The target is a bacterial methylated-DNA--protein-cysteine methyltransferase.

Target sequence: MTYYKMIYHSPLGPLSLVADESGLRGAWFVGQKYFENGLSGQVIEASNPFLEQTAQLLDAYFASQDVDFSSLTLADAGTDFQKRVWSYLSQIPKGKTVTYGRIARDLDIASAQAVGGAVGRNPFSIIIPCHRVLGSQGQMTGYAGGLDKKLWLLNHEAAKIDRKK

Starting binder sequence: MTDFEKFRIAFKEWMADINEAARARGYEGENTDDDWEEMLSFVTTEEMNALKKKFEEEKERLLAQ

Predicted starting complex, target first:
């Protein structure tokens, strides 16, 4: 498998963006837990259309514009279990959060701890919004990029939210 | 310094203050990122509110520079 890699320079530090010919394969904060995990092939430092599209959407995200990350084609990655969890996360709206227990209940998964393992191994930082998952009492816990980035992302998203009553 | 680096300074001070308050009440954990929920359980609501206010003020002070 041949991968194409570029570094995206975000306000939170560098992200490694990796794609193959089928889609985006990952977006990882440099130095995060599980960095570039699961790549099984040659990595070429060169752009491709998926990397360029991802960078453009990230530019809009950090500029506080409305962004639809579902327009990205994601390459196949992870186990079936992980993909079920990540698909759930991708639907959590900006400005909303869910708990690990709620995800486990909604997906009929017996273990919130197993959900946590899958959430932490999300290879698509920001794009699949694992930073929007909280502990059982609404507390910040667990983020592969670190709790400082998690809090920053949540604050960034809250600054532009219209709340309905 | 970048805005995120300024934010991180305030965040690290906040984590250290919470850890100190929790240890004063018997918290003995070693891994604050993975033990956040346990560490917080040793800190009273009043202490948590005061430390959150201190964090927000320090964050705003640093970002204004």
């Amino acid at each position: 498998m041949t991968y194409y890699k570029m570094i995206y320079h975000s306000p939170l530090g560098p992200l490694s963006l990796v794609a193959d010919e089928s889609g985006l394969r990952g977006a990882w904060f440099v130095g995060q837990k599980y960095f570039e995990n699961g790549l099984s092939g040659q990595v070429i430092e060169a752009s491709n259309p998926f990397l360029e599209q991802t960078a453009q959407l990230l530019d809009a995200y950090f500029a506080s514009q409305d962004v639809d990350f579902s327009s990205l084609t994601l390459a196949d990655a992870g186990t079936d279990f992980q993909k079920r969890v990540w698909s759930y996360l991708s639907q959590i709206p900006k400005g909303k959060t869910v708990t690990y227990g709620r995800i486990a209940r909604d997906l009929d998964i017996a273990s919130a701890q197993a959900v946590g393992g899958a959430v932490g191994r999300n290879p698509f930082s920001i794009i699949i919004p694992c930073h929007r998952v909280l502990g059982s009492q609404g507390q910040m816990t667990g983020y592969a990029g670190g709790l400082d980035k998690k809090l920053w992302l949540l604050n960034h998203e809250a600054a532009k939210i219209d709340r309905k009553k | 310094m970048t805005d995120f680096e300024k934010f991180r300074i305030a965040f690290k001070e906040w984590m250290a203050d919470i850890n100190e308050a929790a240890r004063a009440r018997g918290y003995e954990g070693e891994n604050t990122d993975d033990d956040w929920e346990e560490m917080l359980s040793f800190v009273t609501t009043e202490e948590m509110n005061a430390l959150k206010k201190k964090f927000e003020e320090e964050k705003e002070r640093l970002l204004a520079q």

All structures and effects on binding described here are computed predictions, presumably reasonable but not measured.

The first trial, F11I/D33A/W36L/E37L, ranks far below the starting design. Originally, F11 in the binder's first helix lies against target L147, D148 and L151. In its second helix, D33 touches target L147, W36 hydrogen-bonds to the backbone of target M140, and E37 hydrogen-bonds to target Q139. The aliphatic replacements cannot form such side-chain bonds and offer less surface, which may explain why the variant has no reliable placement on the target.

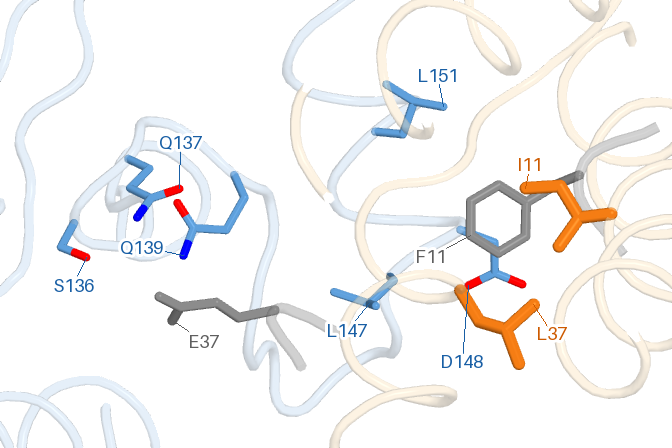
F11I and E37L overlaid on the earlier pose near target Q139, L147 and L151, with old side chains gray, new ones orange and target residues blue. Throughout, dashed lines are the polar contacts of just the one model drawn; the description keeps to bonds found in a majority of the models.

With F4L/D33L/F55W, predicted binding is much weaker than at the start. Binder F4 had nestled among target L12, D148, K149 and W152, while binder F55, in the third helix, met target L151. No convincing complex emerges. All the new residues are hydrophobic, so a nonpolar surface alone seems insufficient without the matching shape.

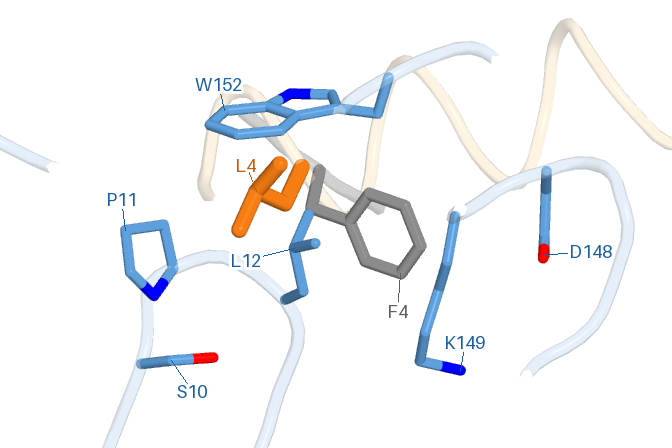
F4L superimposed on the earlier pose, beside target L12, D148, K149 and W152.

The single substitution M15R ranks far higher and gives the best design so far. In the binder's first helix, methionine had no lasting contact with the target, and arginine only grazes target L147. However, binder D33 gains a hydrogen bond to the backbone of that leucine. The benefit may therefore be indirect, with the positive arginine helping to position the acidic second helix.

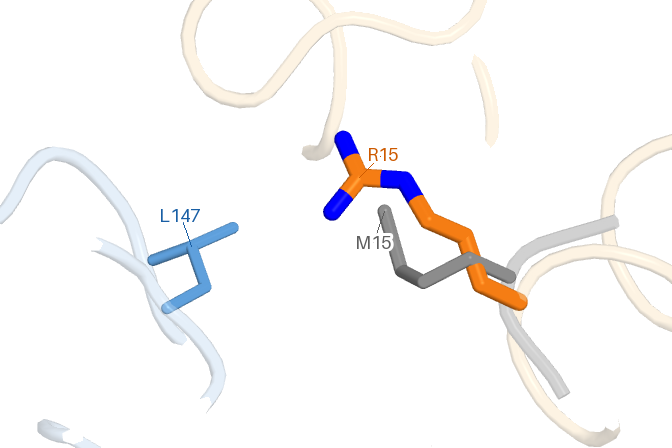
M15R next to target L147.

Made on this R15 design, F4W/R8G/W36V is predicted to weaken binding greatly. It enlarges the binder ring beside target L12 and W152, removes the salt bridge from binder R8 to target D148, and shrinks the side chain resting on target M140 and L147. Glycine also tends to destabilize helices. Any of these could account for the lack of a dependable pose.

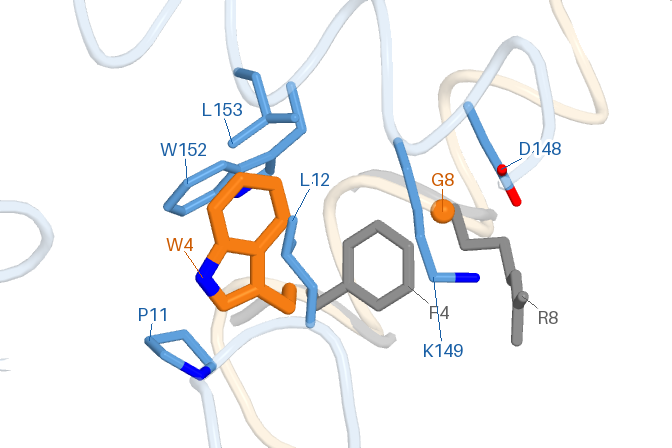
F4W and R8G laid over the earlier pose, with target L12, D148 and W152.

F4R/D33Y/W36E/F55V ranks much worse than the best design so far. Charged side chains replace the binder aromatics that covered target L12, W152, M140 and L147, and valine has less reach toward target L151. The aspartate bonded to the target backbone goes too. The binder's position becomes uncertain, plausibly in part because burying charge against nonpolar groups is costly.

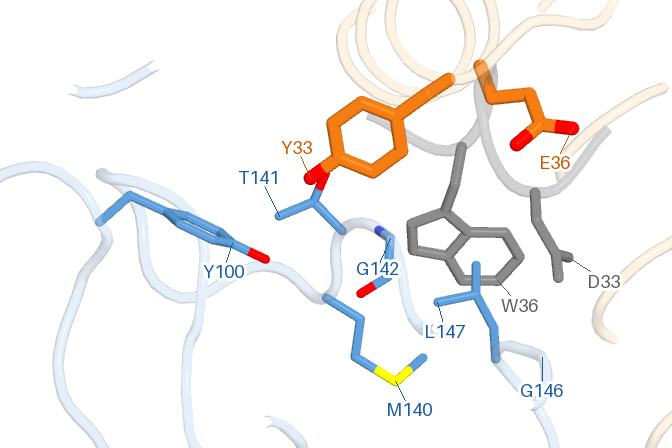
D33Y and W36E placed on the earlier pose, near target M140, T141 and L147.

The F7M/D33Y/E37L/L40Q variant is predicted to bind far more weakly. Binder F7 had pressed against target D148, L151 and W152, and flexible methionine may be a poor stand-in for its flat ring. The side chains that hydrogen-bonded to target L147 and Q139 are also replaced, whereas binder L40 had only brushed the latter. Without a trustworthy model of the complex, the new contacts are unknown.

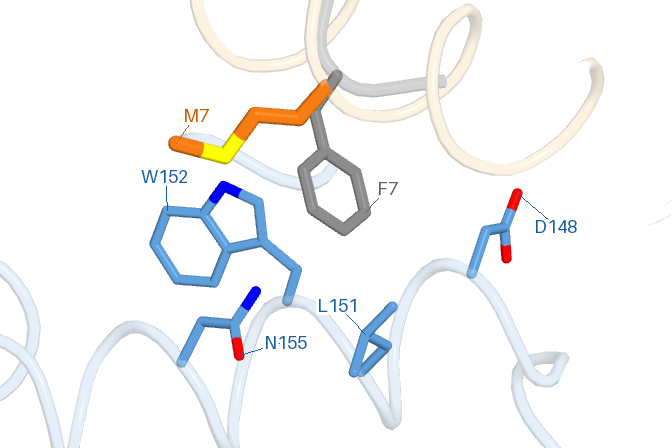
F7M overlaid on the earlier pose, among target D148, L151, W152 and N155.

Next, F4L/F7Y/R8Y/D33Y ranks far lower. It alters both binder phenylalanines that meet target W152, and gives up the salt bridge to target D148 along with the aspartate's bond to target L147. No clear binding mode remains. Tyrosine can form hydrogen bonds, but its bulk and neutrality probably make it a poor replacement for those charged residues.

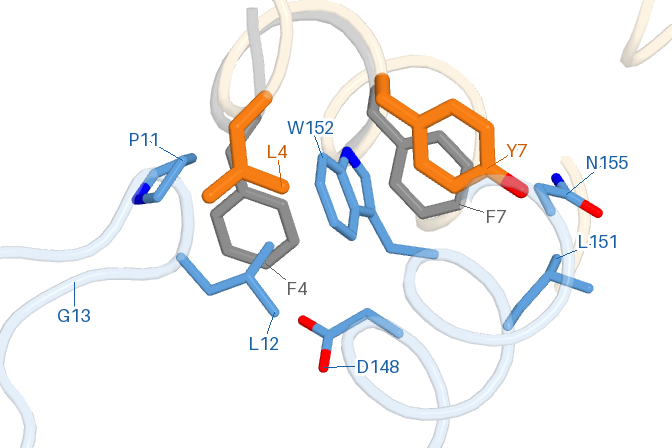
F7Y and F4L set on the earlier pose, near target L12, L151 and W152.

E57A leaves predicted binding essentially unchanged. Neither glutamate nor alanine at this position in the binder's third helix holds a contact with the target, and both suit a helix, which fits the neutral result. The substitution is not carried forward.

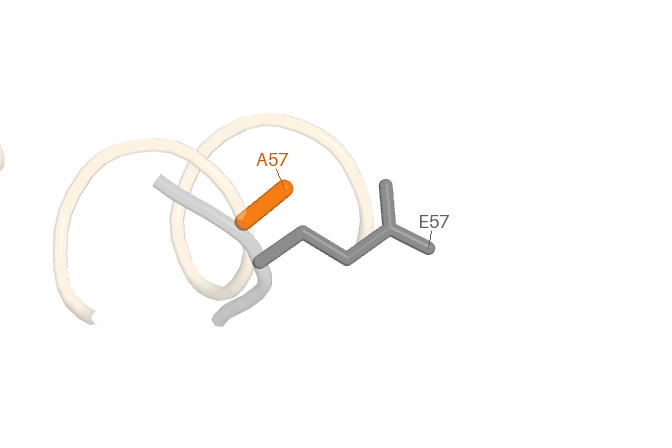
E57A, with no target residue close enough to draw.

For F4W/R8H/E37N, the prediction is much weaker binding. Histidine is shorter than arginine and mostly uncharged, so it is unlikely to preserve the salt bridge to target D148. Asparagine may fall short of target Q139, and tryptophan may crowd the space by target L12 and W152. These remain inferences, since the variant cannot be placed with confidence.

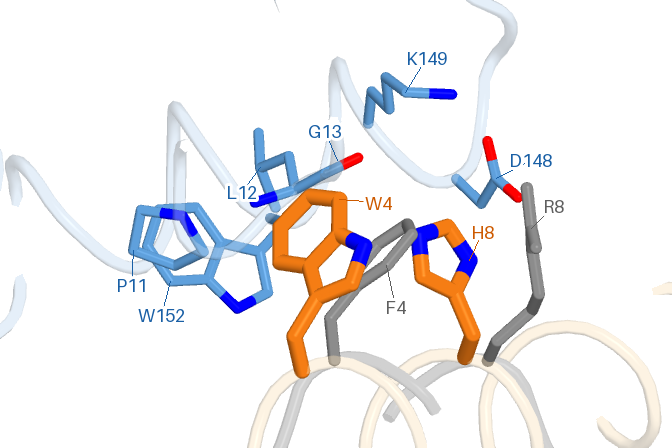
F4W and R8H superimposed on the earlier pose, beside target L12, D148 and W152.

W14F/R15M/D35Q/E56Y ranks far worse. Binder W14 had leaned on target L151, while binder D35 and E56 had no persistent target partners. The variant finds no well-defined position. Undoing the favorable M15R substitution is a likely cause, though the smaller ring at binder position 14 could contribute.

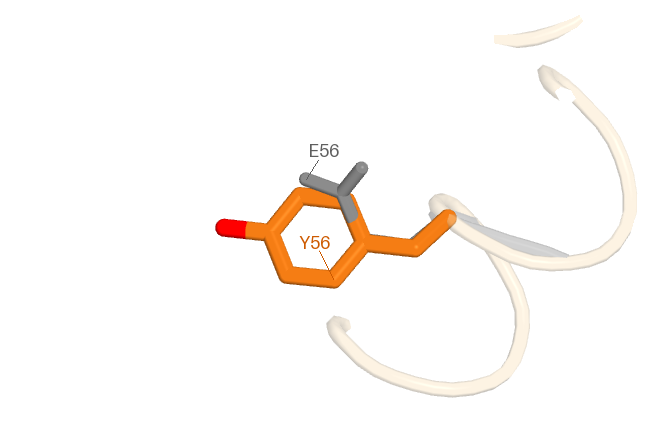
E56Y laid over the earlier pose, with no target residue near enough to show.

Predicted binding is also much weaker with W14F/T44S/T45P/E60D. Binder W14 reached target L151, but phenylalanine makes no stable contact there. The other substituted residues, in a loop and the third helix, engage the target neither before nor after. This points to the loss of the large indole ring, although an effect on the binder's fold cannot be excluded.

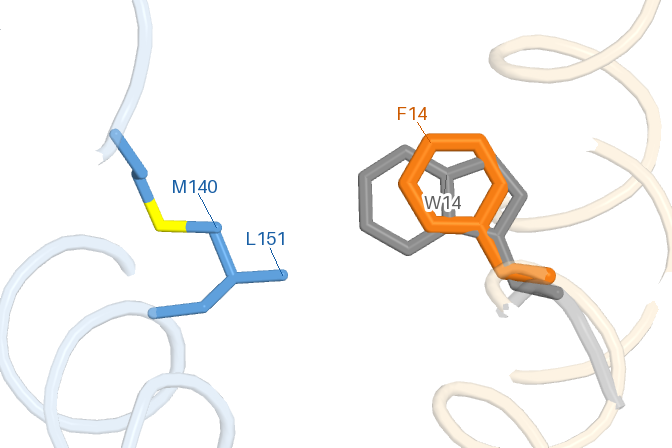
W14F with target M140 and L151.

The combination R15K/D33N/L40M/F55V ranks far below the best design so far. Lysine keeps the charge of binder R15 and asparagine the approximate shape of binder D33, yet no reliable pose results. The hydrogen bond to the backbone of target L147 may need the original chemistry. Equally, losing the phenyl ring against target L151 could be responsible.

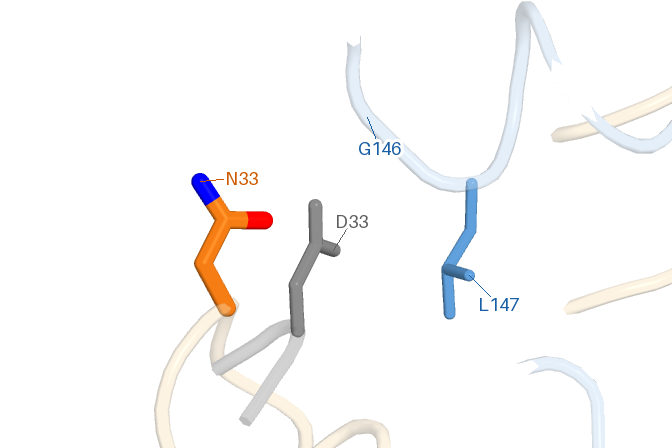
D33N beside target G146 and L147.

L40I/T45P/E56Y/E58T is predicted to strengthen binding, and all four substitutions are carried forward. Binder I40 rests against target Q139, which leucine only skimmed. Binder Y56 lies against target N155 and hydrogen-bonds to it, where glutamate had no regular partner, and binder E37 gains contact with target T141. Binder P45 and T58 make no sustained contact. Closer packing at these polar target residues plausibly helps, but no substitution is tested alone. E56Y and T45P both appeared in much poorer variants, so a group's result need not apply to each member.

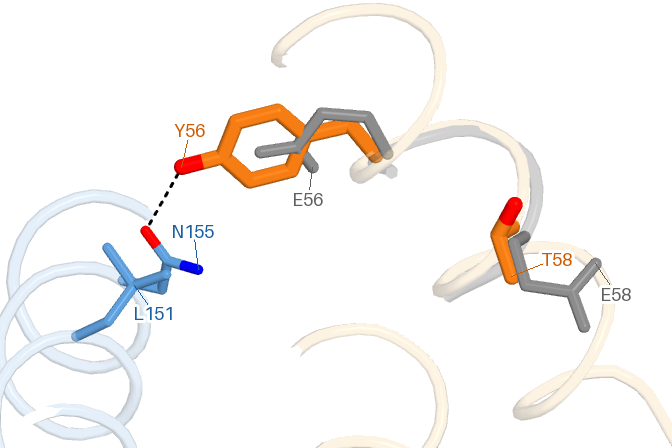
E56Y and E58T, shown with target L151 and N155.

On this new background, F4I/F7L/F11Y/W36Y ranks much lower. The original binder aromatics covered a largely nonpolar surface including target L12, M140, L147, L151 and W152. The substitutions remove the rings at binder positions 4 and 7, add a hydroxyl at 11 and shrink the ring system at 36. The pose becomes unreliable, suggesting that this surface is selective about shape.

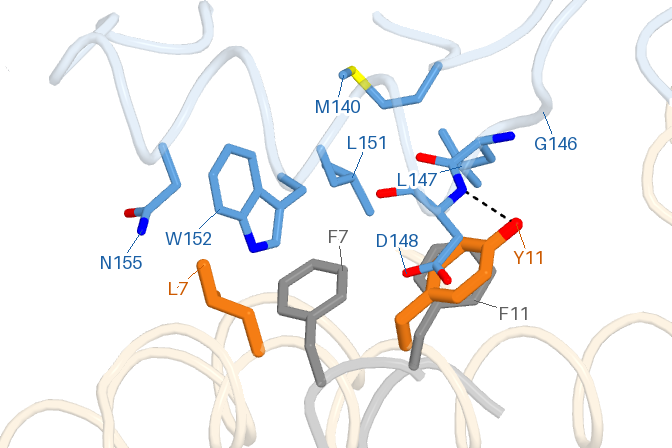
F11Y and F7L near target L147, D148, L151 and W152.

With F4P/F7Y/F11M/E37D, the binder is predicted to bind far more weakly. Its first helix leaves the area around target L147, L151 and W152 for a different site. Binder Y7 now meets target P11, D59, F62 and A63, and binder M11 meets target H9, S10 and P11, while binder P4 and D37 make only glancing contacts. Replacing the phenylalanines, one with helix-disrupting proline, probably undermines the original fit.

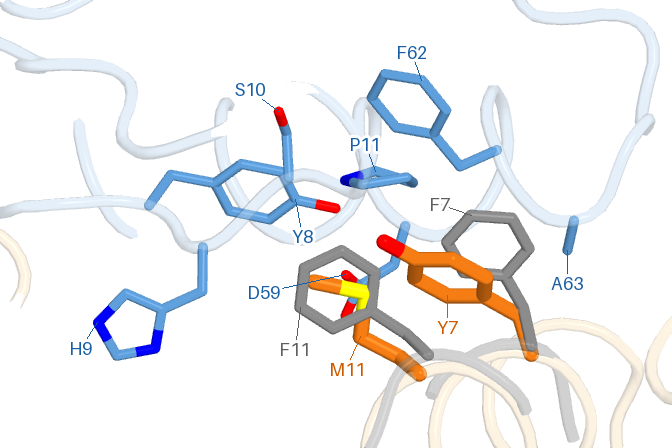
F7Y and F11M near target H9, P11, F62 and A63, with the old binder laid onto the new pose.

K52T/K53A/T58L ranks higher and becomes the best design so far. None of these third-helix positions touches the target consistently, before or after, but binder W14 gains contact with target M140. Alanine and leucine favor helices, so a subtle adjustment of the fold is possible, though the contacts do not establish a cause.

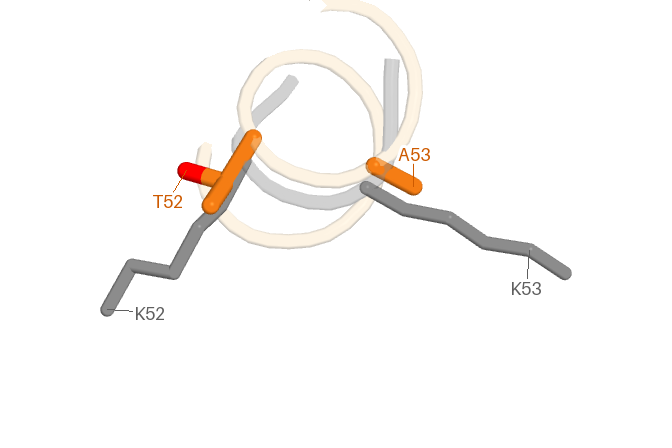
K52T and K53A, with no target residue within drawing range.

Adding R25K/D35Q/S41T/E60D makes predicted binding stronger, and the set is kept. These positions span all three binder helices, and neither old nor new residues hold contacts with the target. Elsewhere, binder W14 gains packing against target I161, and binder K59 forms a hydrogen bond to target N155. In exchange, binder F4 and F7 lose touch with target K149 and D148, respectively, and binder E37 loses its hydrogen bond to target Q139. The gain appears indirect and cannot be assigned to one substitution.

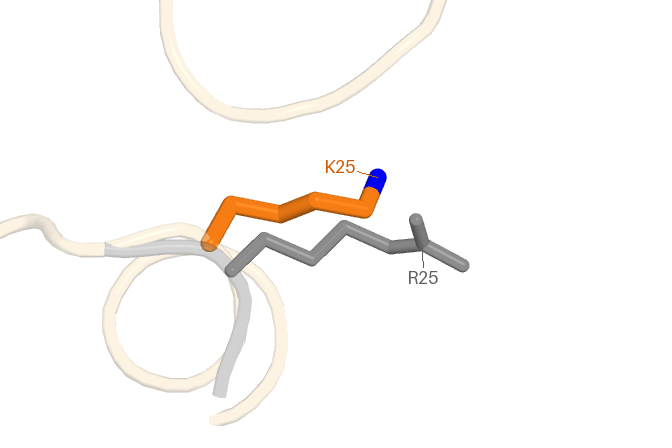
R25K, with no target residue close enough to appear.

This is the best design overall, ranking far above the start with a confidently predicted interface: MTDFEKFRIAFKEWRADINEAARAKGYEGENTDDQWEEMITFVTPEEMNALTAKFYELKDRLLAQ

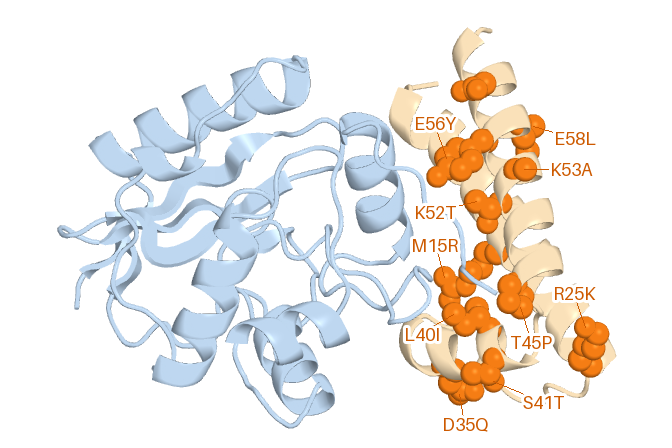
The whole final complex, with the target pale blue, the binder pale orange and side chains that differ from the start as orange spheres.

The predictions favor a binder that covers the target's nonpolar patch with closely fitted aromatic rings. Binder F4 meets target L12 and W152, binder F7 meets target L151 and W152, and binder F11 and F55 converge on target L151. Tryptophan appears suited to binder position 14, where it spans target M140, L151 and I161, and to position 36, where it packs against target M140 and L147 and bonds to the methionine's backbone. These preferences are inferred from contacts and grouped substitutions.

Around that core, the favored polar residues are binder R8, paired with target D148, and binder D33, bonded to the backbone of target L147. Arginine at binder position 15 is the only individually demonstrated gain in predicted binding, despite making little direct contact. At the edges, binder E37, I40 and K59 meet target T141, Q139 and N155, respectively. In the final model, the target's tail from K160 to K165 also lies along binder P45, M48, N49, T52 and Y56, with backbone hydrogen bonds involving target R163 and a salt bridge between binder E46 and target K165.

The predictions disfavor combinations that shrink, enlarge or add charge to the core aromatics, or that replace binder R8, R15 or D33, even with similar residues. They favor keeping that core intact and refining the positions around and behind it.